The target is a bacterial DUF433 domain-containing protein.

Target sequence: MKPKEIDYLHITVDKNICGGRPIIKGTRTSVANIAGYYLMGLTPEEIQRELPHLNLSQVFDALAFYLDHRETIDREIEQDREEVVSIEFPAGKY

Starting nanobody, numbered sequentially along its chain: QVQLVETGGGLVQPGGSLRLSCTASGFTLSDGVMNWVRQAPGKGLEWLSSIVLRTGATTYADSVKGRFTISRDNAKNTLYLQMNSLQPDDTAVYFCARSDGPYRISAMGYWGQGTQVTVSS

In silico complex, binder last:
Amino acid sequence: MKPKEIDYLHITVDKNICGGRPIIKGTRTSVANIAGYYLMGLTPEEIQRELPHLNLSQVFDALAFYLDHRETIDREIEQDREEVVSIEFPAGKY
Amino acid sequence: QVQLVETGGGLVQPGGSLRLSCTASGFTLSDGVMNWVRQAPGKGLEWLSSIVLRTGATTYADSVKGRFTISRDNAKNTLYLQMNSLQPDDTAVYFCARSDGPYRISAMGYWGQGTQVTVSS
């Protein structure tokens, strides 16, 4: 009898949301966004306070997913820190 | 009526220091994330530092860690970037920006007009 595998309850991928990055089911909040706060030193409770549409079980699920997939999520976070040259900056509209 | 205004830019010699200010009006620096971002001539935007306003947590890009310090003064509704050990590669327009999440340039919804920093002998 093979052991039953149990996946992350709150994590999914939707190709139309966040470029297909892992997200919290039913939201547009990516695992990378939650992990970003965690890497800044916020506790899961503090993260939930910054993201009040989530509950703590969703935050913990995302953090567990992050720790299991660090290379992929770290790459997503790094990509978010830069923007490619050639897009006109809209500063004149402020 | 939300506005962010950067000041403190200018010409400085290599090894010098500058402190940039970003004064907010139309909202208070109480929640969300404030950021410093720069754009060097002919280059894209580069995120430099963030502060989570509710907690005070900060983070820095590797390129500026140890040289730049983000801080804020809530009484003056002002964000700061202390820049030390400046080099010619730090020449850029510097922007402050507000976002609802860390790091992500595309999530920054309010931007200042920027202030020019030029590091040259």

All structures and changes in binding described here are computed predictions, and none has been checked by measurement.

Round 1. What does V52->F, in the binder's CDR2 loop, do to binding?

Prediction: It is expected to reduce affinity sharply. V52 nestles among the target's Y37, M40, L42 and E50, whereas the phenylalanine variant has no reliable bound arrangement. The ring is probably too large for this space.

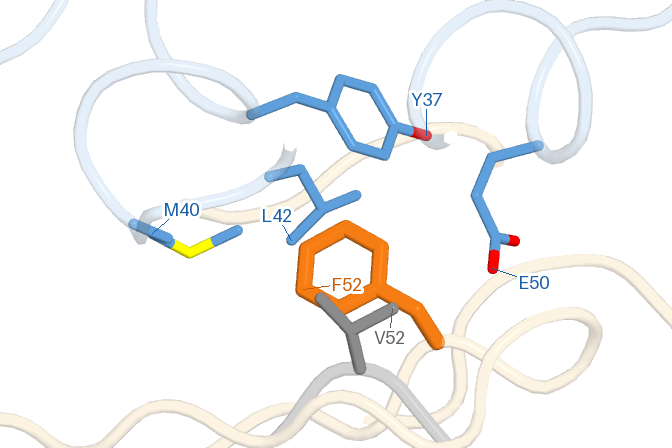
V52->F with target Y37, M40, L42 and E50, showing the old side chain in gray, the new one in orange and target residues in blue. Here and below, any dashes link polar atoms that lie close in one sampled model; the description keeps to bonds found in a majority of the models.

Round 2. How does S50->I, also in CDR2, compare with the starting design?

Prediction: The two rank about equally. Serine only grazes target M40, and isoleucine rests against it. However, binder L45, W47 and I105 lose their backbone hydrogen bonds to target E83, R81 and D80, which may cancel the hydrophobic gain. S50 stays.

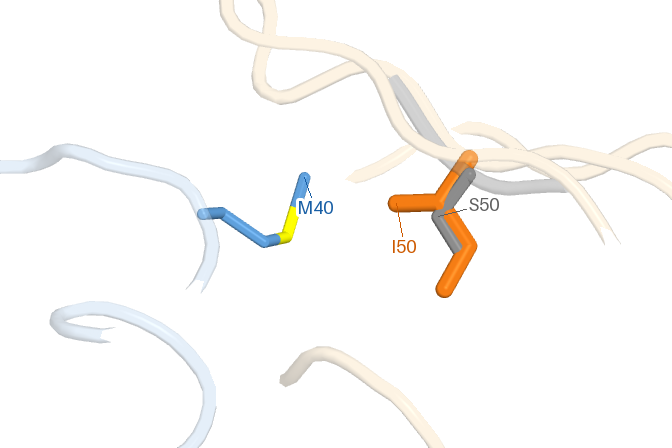
S50->I beside target M40.

Round 3. What happens with V52->N in CDR2?

Prediction: The design ranks far lower. No dependable complex emerges to compare with valine's fit against target Y37, M40, L42 and E50. A polar amide is likely a poor match for this largely hydrophobic patch.

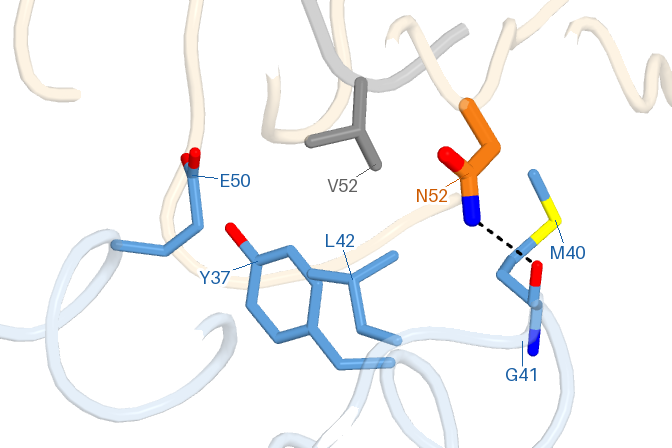
V52->N near target Y37, M40, L42 and E50.

Round 4. How does V52->L fare at the same site?

Prediction: Modelled binding is reduced, so valine stays. Leucine still meets target Y37, L42 and E50 but loses M40, and binder T55 comes away from target L42 and E46. Hydrophobicity alone seems insufficient, and the longer side chain may crowd the loop.

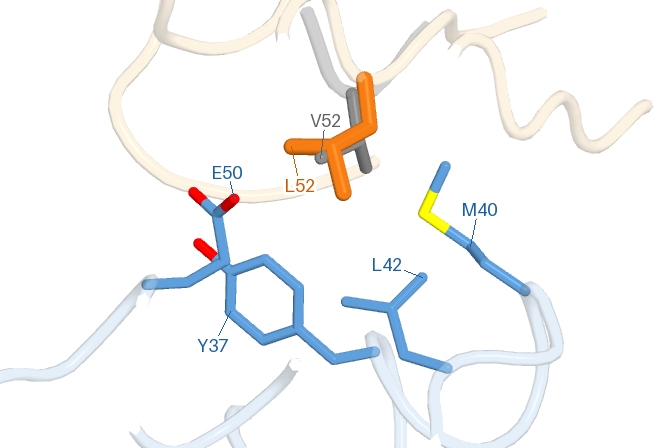
V52->L among target Y37, M40, L42 and E50.

Round 5. What follows from R104->S in the binder's CDR3?

Prediction: This replacement is expected to enhance affinity, giving a new best design so far. Both residues lie against target D80, so the contacts do not explain the gain. Arginine forms no salt bridge there and may be costly to hold in place.

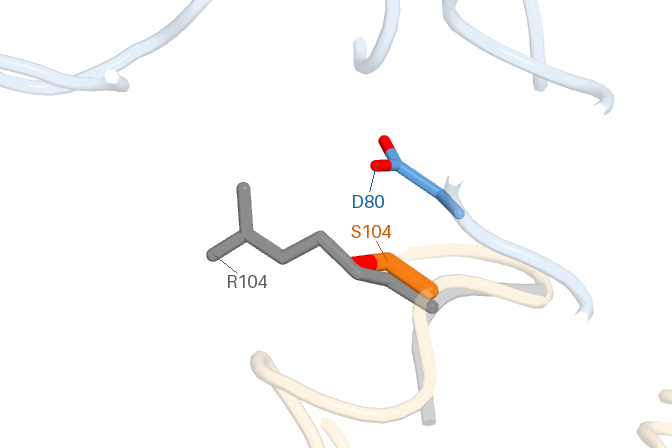
R104->S next to target D80.

Round 6. With serine carried forward, what does S104->L do?

Prediction: It ranks lower, and serine is kept. Where serine meets only target D80, leucine also reaches A32, N33 and I77, and binder S106 gains hydrogen bonds to D80. These added contacts leave the decline unexplained.

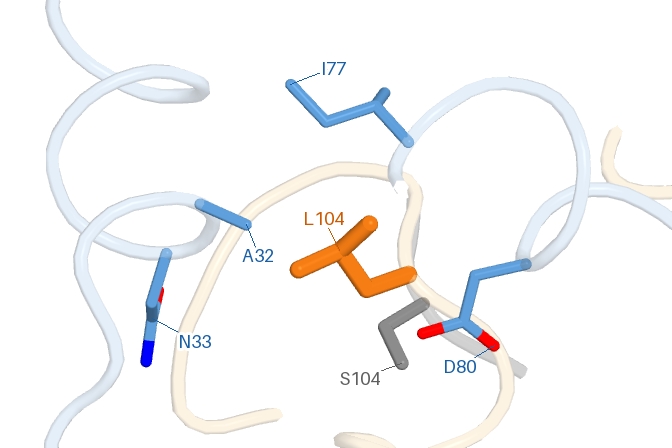
S104->L with target A32, N33, I77 and D80.

Round 7. How does R54->Y/T55->E/Y103->D, spanning CDR2 and CDR3, affect binding?

Prediction: A large reduction in affinity is expected. Y54 retains contact with target R49 but lacks arginine's salt bridge to E50. E55 keeps threonine's contacts while bringing negative charge close to target E46 and E50. D103 forms a salt bridge with target R81 but gives up tyrosine's packing against G36 and I77. Repulsion and lost packing may both contribute, and none of the replacements is kept.

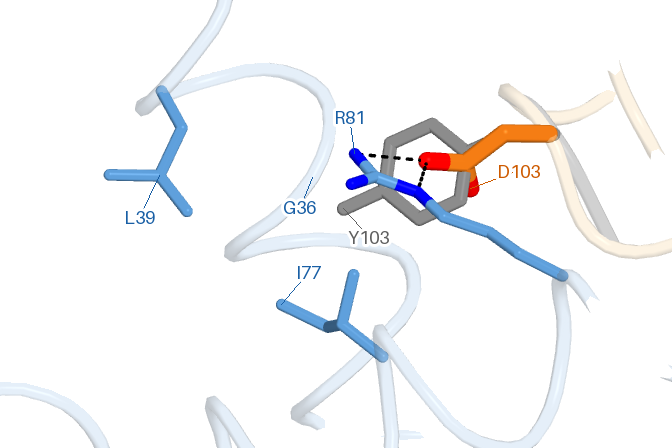
Y103->D with target G36, L39, I77 and R81.

Round 8. What is the effect of V52->T in CDR2?

Prediction: It ranks below the best design so far and is set aside. Threonine adds a hydrogen bond to target E50 but loses valine's contact with L42, and the binder shifts. The backbones of binder R54 and T55 gain bonds to E50, while the R54 salt bridge and the framework's backbone bonds to target R81 and E83 disappear. In this setting, the losses appear to outweigh the gains.

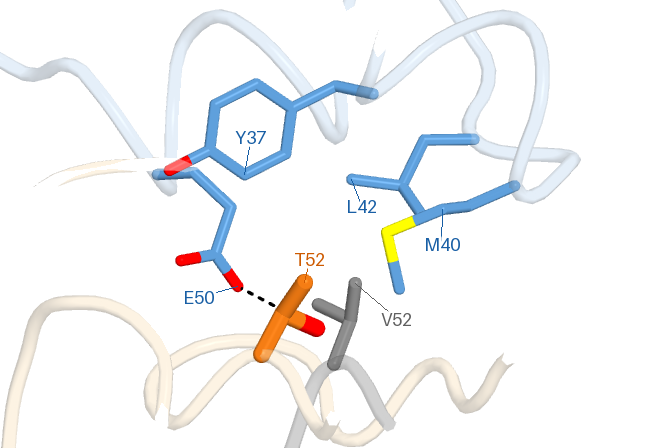
V52->T among target Y37, M40, L42 and E50.

Round 9. Where does P102->K/Y103->T/G109->F, all in CDR3, rank?

Prediction: Far below the best design so far. P102 lies against target G36, Y37 and M40, whereas lysine meets N33. T103 makes only glancing contacts in place of tyrosine's packing against target G36, I77 and R81. Neither residue at binder position 109 engages steadily. The binder shifts, possibly because proline helps shape the loop, but the individual effects cannot be separated.

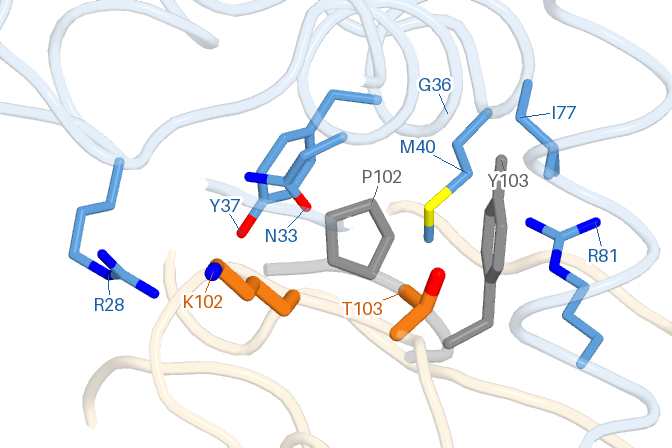
P102->K/Y103->T near target N33, G36, Y37, M40, I77 and R81.

Round 10. What comes of A57->F/P102->Q/I105->K, in CDR2 and CDR3?

Prediction: Computed binding is greatly reduced, with no trustworthy placement on the target. Beforehand, binder A57 touches target M40, P102 covers G36, Y37 and M40, and I105 lies along R81 and E82 with a backbone bond to D80. Added bulk or polarity could disturb any of these fits.

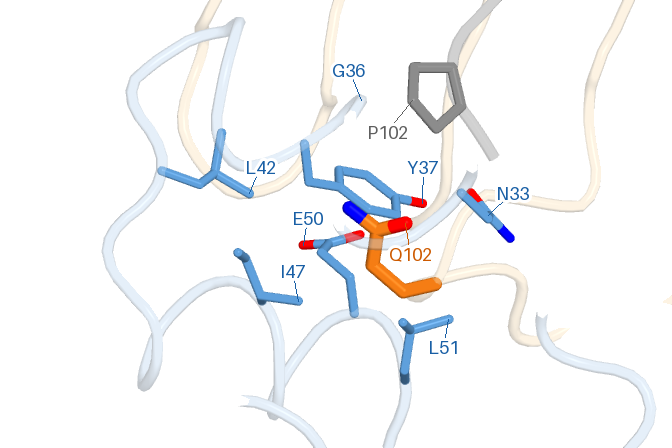
P102->Q, overlaid on the earlier design's pose, near target N33, G36, Y37 and L51.

Round 11. How does the design respond to V52->N/P102->V/M108->I, in the same two loops?

Prediction: It ranks much lower. Binder V52 and P102 normally share target Y37 and M40, while binder M108 has no lasting contact. The variant yields no convincing complex. Because V52->N alone does likewise in round 3, it may suffice to explain this result.

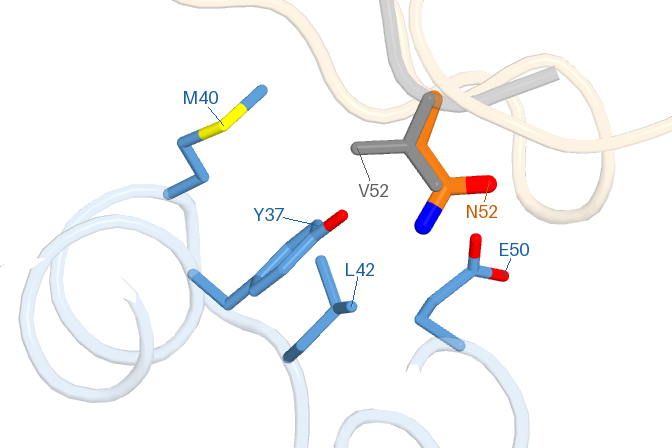
V52->N, superimposed on the earlier design's pose, with target Y37, M40, L42 and E50.

Round 12. What does V33->T/Y103->G/S104->L, in CDR1 and CDR3, do to binding?

Prediction: Modelled binding is improved, and all three replacements enter the best design so far. T33 hydrogen-bonds to target Y37, which valine simply rests against. G103 trades tyrosine's packing for a backbone hydrogen bond to target R81. L104 extends beyond target D80 to A32, N33 and I77, and binder I105 and S106 gain bonds to D80. Binder T55 loses target L42, and binder D100 loses its bond to Y37.

Since S104->L alone ranks lower, its value seems to depend on its neighbours. Glycine may give the loop freedom to accommodate leucine, though no single replacement can be credited.

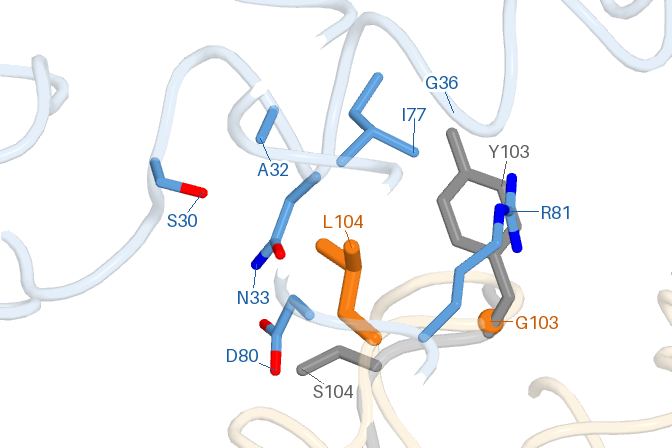
Y103->G/S104->L with target A32, N33, G36, I77, D80 and R81.

Round 13. On this background, how does R54->Q in CDR2 fare?

Prediction: It is expected to reduce affinity, so arginine remains. R54 lies against target R49 and forms a salt bridge with E50, while glutamine merely brushes both. Arginine's reach and charge apparently outweigh any repulsion from R49.

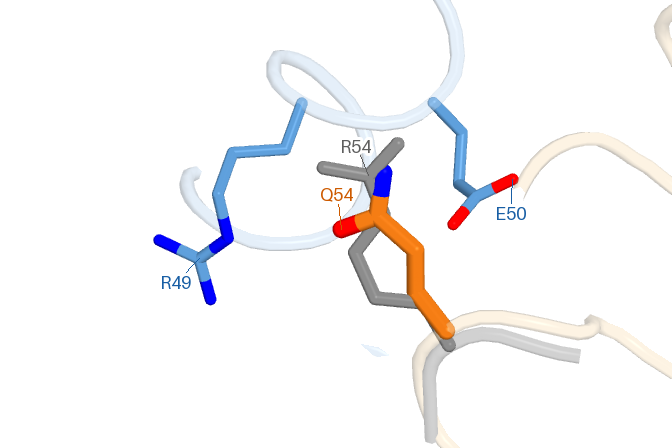
R54->Q beside target R49 and E50.

Round 14. What happens with G103->P in CDR3?

Prediction: The ranking drops steeply, and glycine is retained. Its backbone bond to target R81 disappears, and proline makes no stable contact. Binder T33 and W47 also lose their bonds to target Y37 and R81. Proline restricts the backbone and lacks an amide hydrogen, either of which could upset this loop.

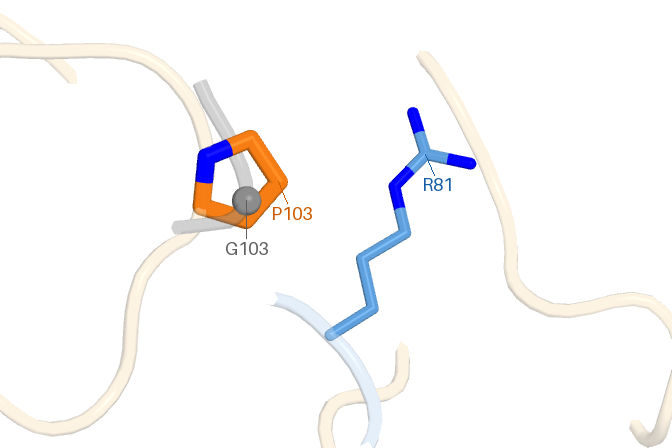
G103->P near target R81.

Round 15. What does V52->T do in a binder carrying T33, G103 and L104?

Prediction: Here it ranks higher and is carried forward. Threonine preserves valine's contacts with target Y37, M40, E50 and, unlike in round 8, L42. Binder D31 gains contact with target E50 and P52, and binder G32 forms a backbone bond with E50, although the R54 salt bridge is lost. Threonine's valine-like shape probably suits the site, with the benefit depending on the surrounding loops.

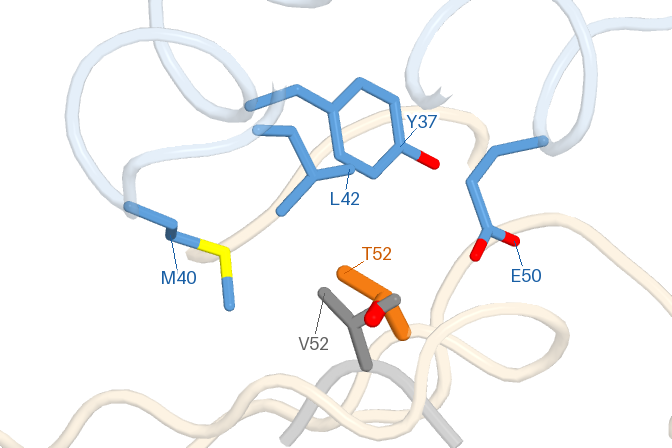
V52->T with target Y37, M40, L42 and E50.

Round 16. How does D31->Y in CDR1 affect the design?

Prediction: Computed binding is essentially unchanged, and aspartate stays. Both side chains rest against target E50 and P52, suggesting that this position tolerates quite different chemistry.

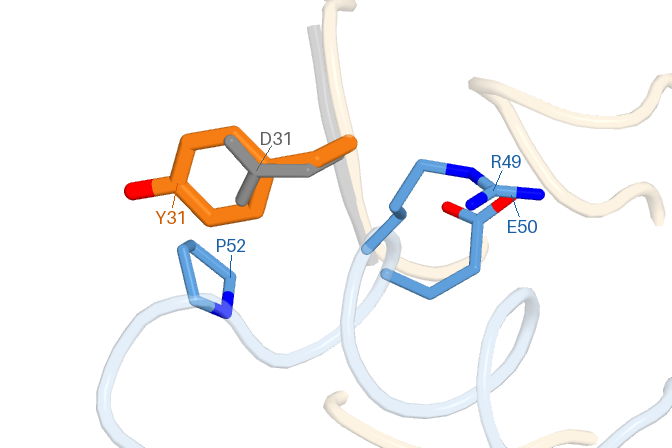
D31->Y beside target R49, E50 and P52.

The best design overall comes from round 15. It carries V33->T/V52->T/Y103->G/R104->L, ranks far above the starting nanobody and has a confidently predicted interface.

Final sequence: QVQLVETGGGLVQPGGSLRLSCTASGFTLSDGTMNWVRQAPGKGLEWLSSITLRTGATTYADSVKGRFTISRDNAKNTLYLQMNSLQPDDTAVYFCARSDGPGLISAMGYWGQGTQVTVSS

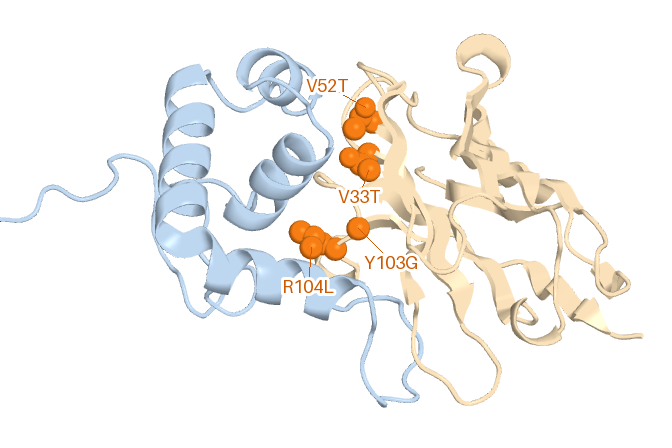
The whole final complex, with the target in pale blue, the binder in pale orange and side chains that differ from the start as orange spheres.

The predictions favor a binder that covers the target's Y37, M40 and L42 patch with compact residues. Binder position 52 suits a small, beta-branched side chain, with threonine preferred once T33, G103 and L104 are present. Binder P102 packs alongside, and T33 offers target Y37 a hydrogen bond. Target E50 takes hydrogen bonds from CDR1 and CDR2, where arginine is favored over glutamine at position 54.

In CDR3, the favored combination is a flexible G103 with a hydrophobic L104, while I105 and S106 hydrogen-bond to target D80. Framework L45 and W47 add backbone bonds to target E83 and R81. The predictions argue against phenylalanine, leucine or asparagine at binder position 52 and proline at 103. Less certainly, since these changes appear only in combinations, they also disfavor replacing P102 or placing an acidic side chain near target E46 and E50.